Target, a DUF3253 domain-containing protein from an Anaerolineales bacterium: MNEKPSRLHKQQKVKKKKKRLDEPVVIERIMALCHAVGPTKSITPQQVAAALDEEDWHSYLRPVRVAAAKLARDGRIEILRKGKPVDPDDFKGVIRLRLSSRDEEE

Starting binder, an antibody Fv: VH: QVQLVQSGAEVKKPGASVKVSCKASGYTSTSYVSSWVRQAPGQGIEWMGWIEPNASMTNYAQKVQGRVTMTTDRSTSTAYMDLRSLRSDDTAVYYCARIPIYYSSSSGTYIYRDVWGQGTTVTVSS VL: DVVMTQSPLSLPVTLGQPASISCRSSQSPGSKKIDRSLNWFQQRPGQSPRRLIYKISNRDSGVPDRFSGSGSGTDFTLKISRVEAEDVGFYYCMQEVDGSWTFGGGTKVEIK

Structure prediction before any mutation:
Amino acid sequence: MNEKPSRLHKQQKVKKKKKRLDEPVVIERIMALCHAVGPTKSITPQQVAAALDEEDWHSYLRPVRVAAAKLARDGRIEILRKGKPVDPDDFKGVIRLRLSSRDEEE
Amino acid sequence: QVQLVQSGAEVKKPGASVKVSCKASGYTSTSYVSSWVRQAPGQGIEWMGWIEPNASMTNYAQKVQGRVTMTTDRSTSTAYMDLRSLRSDDTAVYYCARIPIYYSSSSGTYIYRDVWGQGTTVTVSS
Amino acid sequence: DVVMTQSPLSLPVTLGQPASISCRSSQSPGSKKIDRSLNWFQQRPGQSPRRLIYKISNRDSGVPDRFSGSGSGTDFTLKISRVEAEDVGFYYCMQEVDGSWTFGGGTKVEIK
């Protein structure tokens, strides 16, 4: 259901609605996979999306990018392009995700 | 509440393969990897590798790289470790484990404990 | 590859007395997150392993507070403040580097 009409019919957006994602679940998945590979390696948004839903991973790509941007703004991860950190508020193209070098997140 | 039950003991000849299963019962968290270790008689613990539960990522120990394949079957909640080209020094007890890899400040480690299978003895002898 | 060296290999202790186990990583000093990935495991006779400590000094749920971990750089220590009979068994440090796990050789704790 598209956002506009869903809002008018019922619970705003619900359902099937993997689009109205539980952001804490996506964040946990990003952090778990980043920790699994360690702070000197990186993961892809596709790997995170597939770990969330193997059959319908495409629908999770945007939610993963949104959660990754939030995590990067909070200093918990870095968003990488061609191996180098980029601005979490202004990035595009193929990216990878890596734990931040800051120790606060642990 | 979570239990890992492994397949039974195996006796193999050098050059054969072995596939050990590890079936999970109870609730499964997405904050774990399925890890495999082994312990040769009278020896310490040796890590073999881990697999992410949805089979999106694997990481194998260098010593067994090229001889090991780890897989999962989500429909049966079972992880598998397939070790090929067996040698006598592969004789060991093989353990599967789910070991927490990330700790949320709100849930912490209070809820997440490592869980281990009972072990599977694999004997490789001529 | 990382090598984890434990000492002593065998540690006979008297009930009620403290015990200390050392673990040294071959990974060079200054690796920014390597020492935060240091864990301690216990394996009682005839049982599967169990984690006691993660991230150097954090006890897992249900682990008695007589167990404590410390250290930094390449040198780490597990202490048992007062050894109990149930503490008999093997103890292993383990360090994660770049997603790969390396266990130490183990320390056998037994009652004199």

The site spans the target's helical stretch from E28 to V37, the loop from G38 to I43, and a helical patch around Q47 and A51. The antibody's heavy chain (HC) initially covers the helices, while its light chain (LC) meets the loop. Each chain is numbered sequentially, without an antibody numbering scheme.

All structures and binding changes here are predicted, and none is measured. Each mutant is compared with the parent, the best design up to that point.

## Mutant 1

Problem: Would LC K33R/I34Y hurt the binder's grip on the target?

Solution: No, predicted binding holds steady. In CDR-L1, R33 trades lysine's packing against target P39 and S101 for a salt bridge to target D103. Y34 reaches target P39, where isoleucine had no lasting contact. The pose shifts, and LC D98 loses its packing against target K41. Gains and losses seem to cancel, and the parent stays.

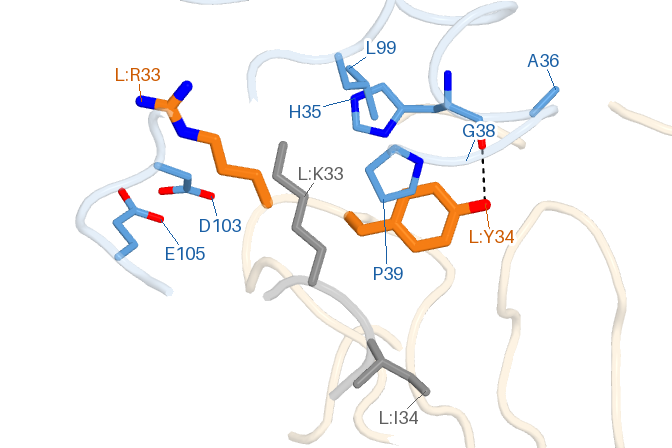
LC K33R/I34Y near target P39 and D103, with old side chains gray, new ones orange and target residues blue. The close-ups each come from a single predicted structure, whose polar contacts are dashed; the discussion ignores those that don't recur across predictions.

## Mutant 2

Problem: What does HC S31Y with LC D98E do to affinity?

Solution: It raises predicted affinity. In CDR-H1, serine's hydrogen bond to target E28 gives way to a ring lying against target R29, A32 and L33. In CDR-L3, E98 keeps aspartate's hydrogen bonds to target T40 and K41. The pose shifts, costing HC E52 its salt bridge to target R29. The ring's broader contact may outweigh that loss, though this pair cannot separate the effects. Both replacements carry forward.

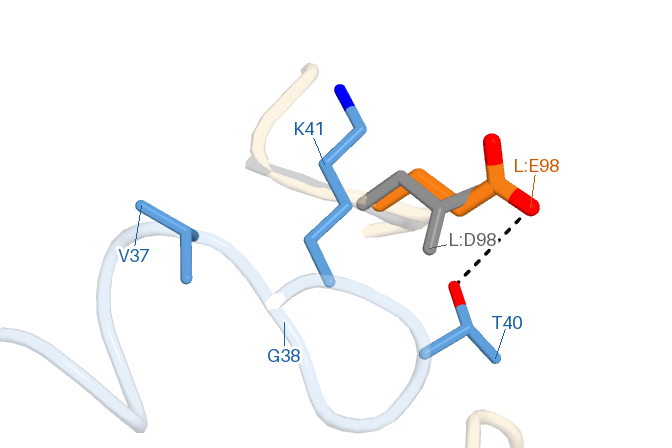
LC D98E beside target T40 and K41.

## Mutant 3

Problem: Categorise HC Y31E/N54M/S104Y/T109Y: affinity-enhancing, affinity-reducing or affinity-neutral.

Solution: Strongly affinity-reducing in the prediction, with no reliable docking. E31 removes the ring and puts an acid near target E28. M54 lacks the amide with which asparagine bonds to the target A51 backbone. Tyrosines also enlarge CDR-H3, where S104 only grazes target R76 and T109 has no stable contact. No single replacement can be blamed, and the parent stays.

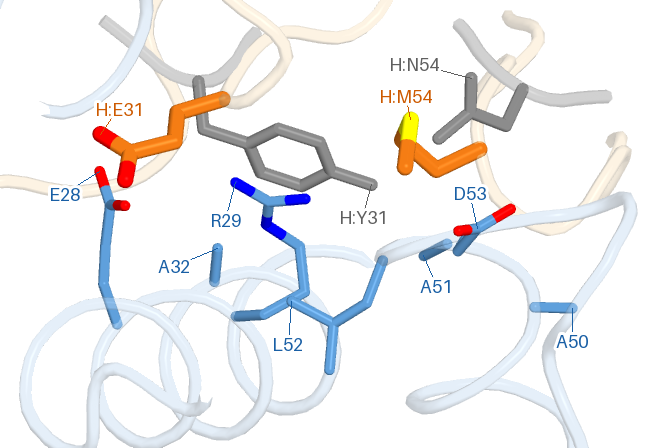
HC Y31E/N54M laid onto the parent's pose, near target E28, R29 and A51.

## Mutant 4

Problem: Would HC Y31S alone loosen the binder's hold?

Solution: Yes, predicted binding weakens sharply. Serine touches target A32 and makes a backbone hydrogen bond with E28, but loses the ring's contacts with R29 and L33. As the pose shifts, HC N54 and LC E98 lose hydrogen bonds to target A51 and K41, respectively. This isolates the tyrosine's value and suggests that it steadies the wider interface. Y31 stays.

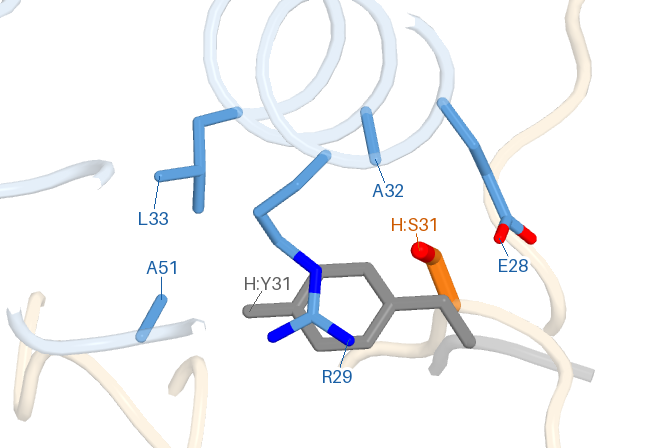
HC Y31S against target E28, R29, A32 and L33.

## Mutant 5

Problem: How does HC M57I/T109N with LC I34Y/E98D change affinity?

Solution: Predicted affinity rises. In CDR-H2, I57 keeps methionine's contact with target Q47 and exchanges L33 for V37, a nonpolar partner suited to a branched side chain. HC N109 makes no lasting contact, LC Y34 only brushes target T40, and LC D98 preserves the hydrogen bonds to T40 and K41.

In the shifted pose, HC Y31 gains a hydrogen bond to target E28, while HC N54 loses its bond to A51. Credit cannot be divided, and all four replacements carry forward.

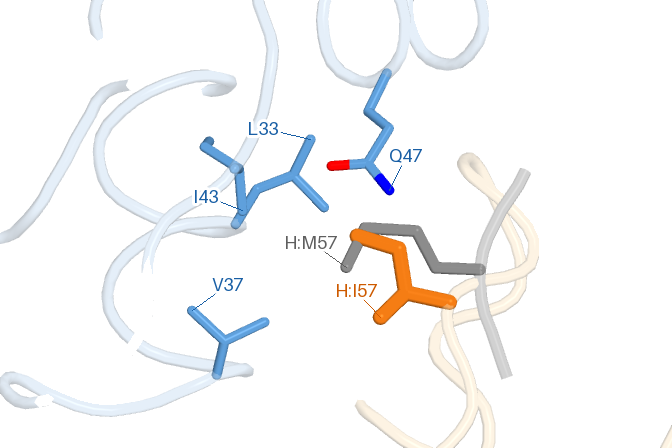
HC M57I among target L33, V37, I43 and Q47.

## Mutant 6

Problem: Is HC E52Y with LC D98V affinity-enhancing, affinity-reducing or affinity-neutral?

Solution: Heavily affinity-reducing by prediction, leaving no trustworthy placement. In CDR-H2, E52 rests against target L33, where a ring may be too bulky. Valine at LC 98 has no polar side-chain group to bond with target T40. Either change could be responsible, and neither is kept.

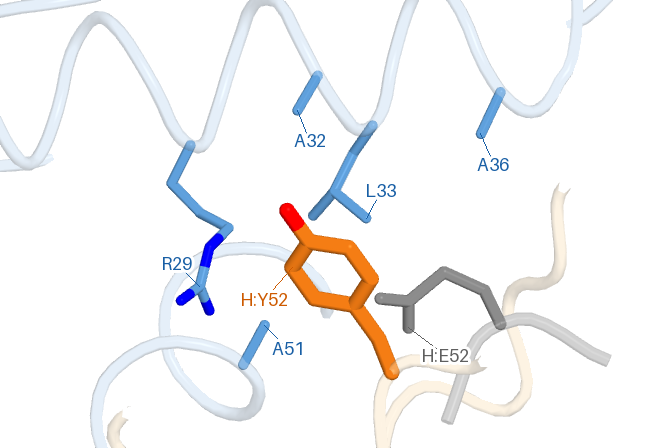
HC E52Y near target R29, L33 and A36.

## Mutant 7

Problem: Would HC Y31S/I101T hurt binding?

Solution: Yes, it is predicted to weaken it. S31 merely skims target E28, R29 and A32, which tyrosine covers, and loses the hydrogen bond to E28. In CDR-H3, the smaller, more polar T101 keeps target A36 but loses A32. Since Y31S is harmful alone, threonine's share is uncertain. The parent stays.

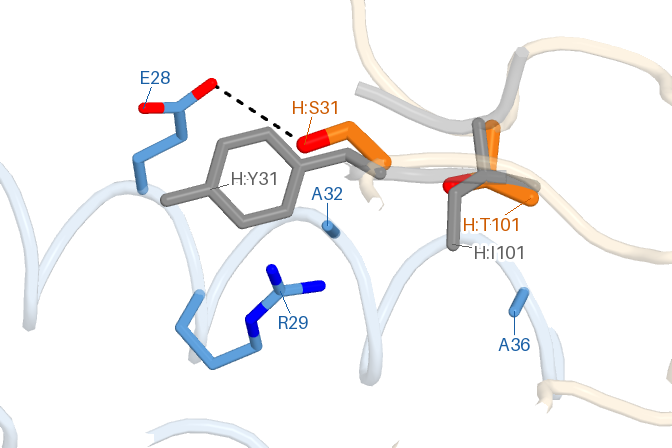
HC Y31S/I101T along target E28, R29, A32 and A36.

## Mutant 8

Problem: What does HC I57S do to affinity?

Solution: It lowers predicted affinity steeply, and the binder cannot be placed with confidence. Isoleucine fits against target V37 and Q47. Serine is short and polar, so it probably leaves this partly hydrophobic surface unfilled. Methionine also supports a docked complex, suggesting a need for nonpolar bulk. I57 stays.

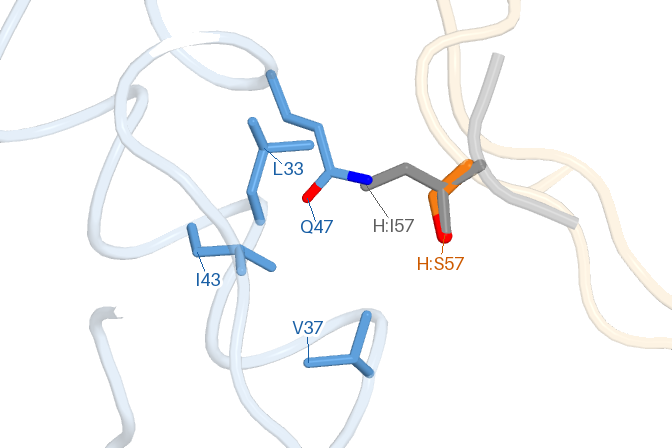
HC I57S laid onto the parent's pose, near target V37 and Q47.

## Mutant 9

Problem: Categorise LC Y34L: affinity-enhancing, affinity-reducing or affinity-neutral.

Solution: Affinity-neutral, as modelled. Tyrosine only brushes target T40, and leucine has no persistent target contact. With so little to lose, this position appears tolerant. The parent keeps Y34.

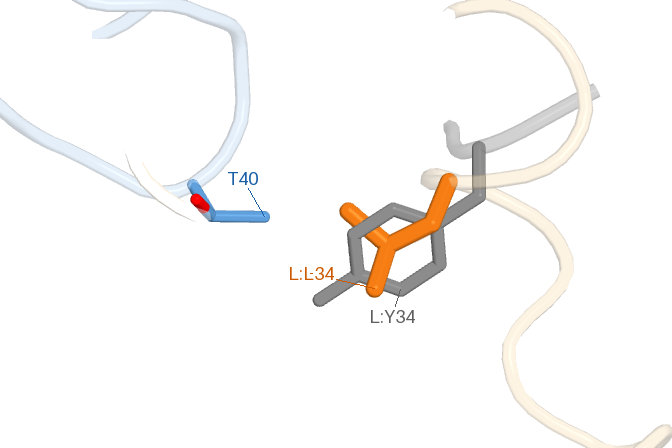
LC Y34L near target T40.

## Mutant 10

Problem: Would HC E52L weaken the binder's grip?

Solution: Yes, predicted binding falls a long way. Leucine touches target L33 just as glutamate does, so the local contact does not explain the drop. The pose shifts, and HC Y31 loses its hydrogen bond to target E28 and its contact with A32. The acid may help orient the binder near target R29, although the parent has no salt bridge there. E52 stays.

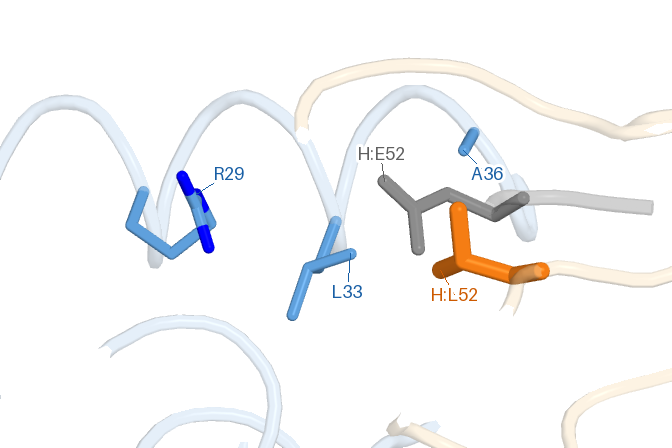
HC E52L beside target R29, L33 and A36.

## Mutant 11

Problem: What does HC Y31S/N109S do to affinity?

Solution: It lowers predicted affinity. Serine 31 offers a hydrogen bond to target R29 in place of tyrosine's broad contact with E28, R29 and A32. Position 109 stays clear of the target with either residue. In CDR-H3, Y103 takes over target M31 and A32 from Y102. Losing the ring at 31 is the likelier cause, given the single replacement earlier. The parent stays.

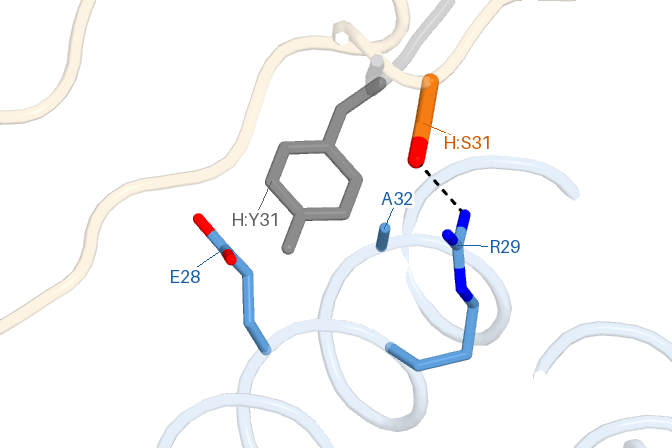
HC Y31S facing target E28, R29 and A32.

## Mutant 12

Problem: Classify HC Y102F with LC D98M: affinity-enhancing, affinity-reducing or affinity-neutral.

Solution: Markedly affinity-reducing in the model. HC Y102 spans target E28, M31, A32 and H35, whereas phenylalanine, lacking the hydroxyl, meets R29 and A32 in a shifted pose. LC M98 leans on target P39 and gives up the hydrogen bonds to T40 and K41. Both ends of the interface change, so neither replacement can be singled out. The parent stays.

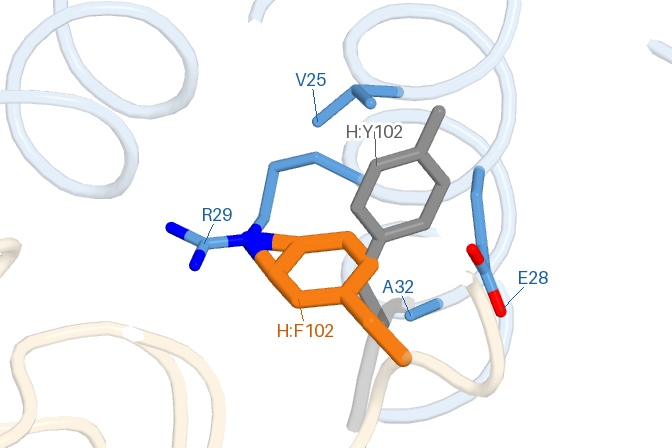
HC Y102F near target E28, R29 and A32.

## Mutant 13

Problem: Would HC N54R hurt the binder's hold?

Solution: No, it is predicted to improve it. In CDR-H2, asparagine rests against target R29 and A51. Arginine keeps the A51 contact and adds a hydrogen bond to its backbone, despite bringing a positive charge close to R29.

The pose shifts, with HC Y103 engaging target E28, M31 and A32 as HC Y31 leaves E28 and A32. The new bond and rearrangement apparently outweigh any repulsion. R54 carries forward.

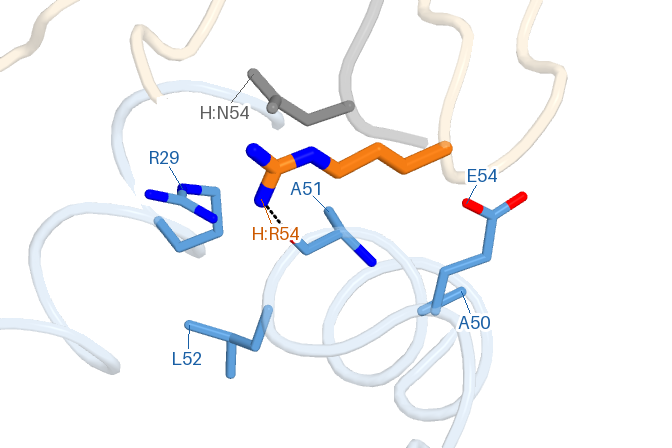
HC N54R near target R29 and A51.

## Mutant 14

Problem: How does HC I101L with LC K32S affect affinity?

Solution: Predicted affinity shows no meaningful change. Leucine sits against target A36, which isoleucine now only grazes, but HC W50 loses contact with target V37. LC position 32 has no lasting contact as lysine or serine. The small nonpolar gain and loss may balance, and the parent stays.

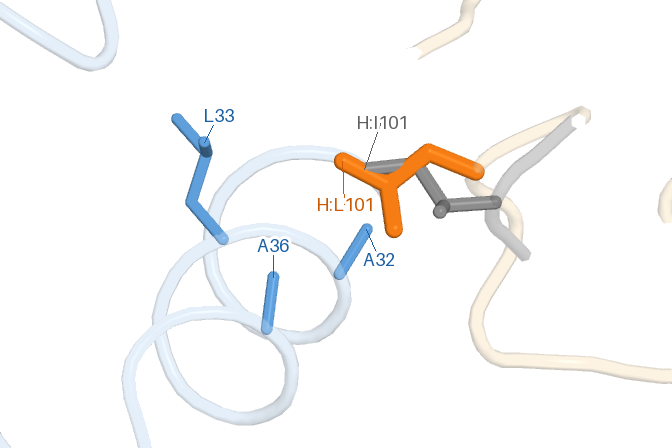
HC I101L beside target A32, L33 and A36.

## Mutant 15

Problem: Categorise HC A55Y: affinity-enhancing, affinity-reducing or affinity-neutral.

Solution: Severely affinity-reducing by prediction, with no dependable binding arrangement. In CDR-H2, alanine's methyl group already meets target Q47, so a tyrosine ring probably has no room against that helix. A55 stays.

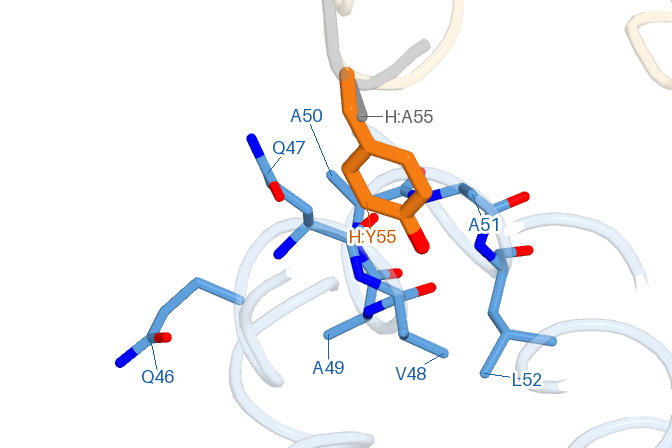
HC A55Y laid onto the parent's pose, near target Q47, A50 and A51.

## The resulting design

The best design is mutant 13, carrying HC S31Y/N54R/M57I/T109N and LC I34Y. It has a confidently modelled interface and is predicted to bind far better than the start.

Final sequence: VH: QVQLVQSGAEVKKPGASVKVSCKASGYTSTYYVSSWVRQAPGQGIEWMGWIEPRASITNYAQKVQGRVTMTTDRSTSTAYMDLRSLRSDDTAVYYCARIPIYYSSSSGNYIYRDVWGQGTTVTVSS VL: DVVMTQSPLSLPVTLGQPASISCRSSQSPGSKKYDRSLNWFQQRPGQSPRRLIYKISNRDSGVPDRFSGSGSGTDFTLKISRVEAEDVGFYYCMQEVDGSWTFGGGTKVEIK

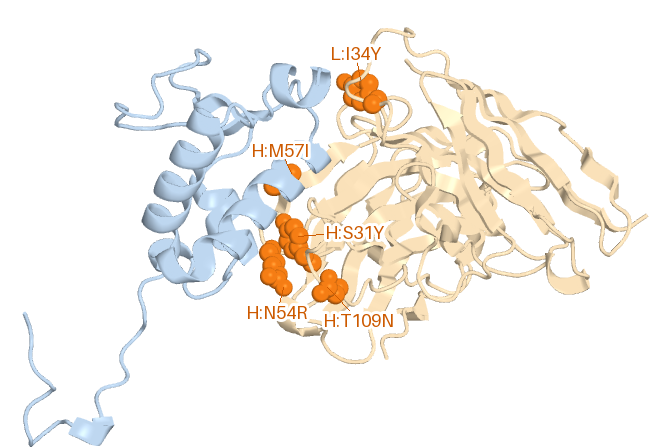
The whole final complex, with the target pale blue, the binder pale orange and side chains that differ from the start as orange spheres.

## What this target wants

Along the target's E28 to V37 helix, the predictions favor aromatic coverage. HC Y31 lies against R29 and L33, HC W50 covers A36 and V37, and a CDR-H3 tyrosine, finally Y103, covers M31, A32 and H35 while bonding to R76.

Around target Q47 and A51, they favor a small residue at HC 55, nonpolar bulk at HC 57 and arginine at HC 54 to reach the A51 backbone. HC R74 adds a salt bridge to target E54, and glutamate is preferred at HC 52 for less clear reasons.

At the target's T40 and K41 loop, aspartate or glutamate at LC 98 supplies hydrogen bonds. Nonpolar replacements there accompany large predicted losses, though only in combination with other changes. LC 34 appears more forgiving.

The predictions argue most directly against serine at HC 31 or 57, leucine at HC 52 and tyrosine at HC 55.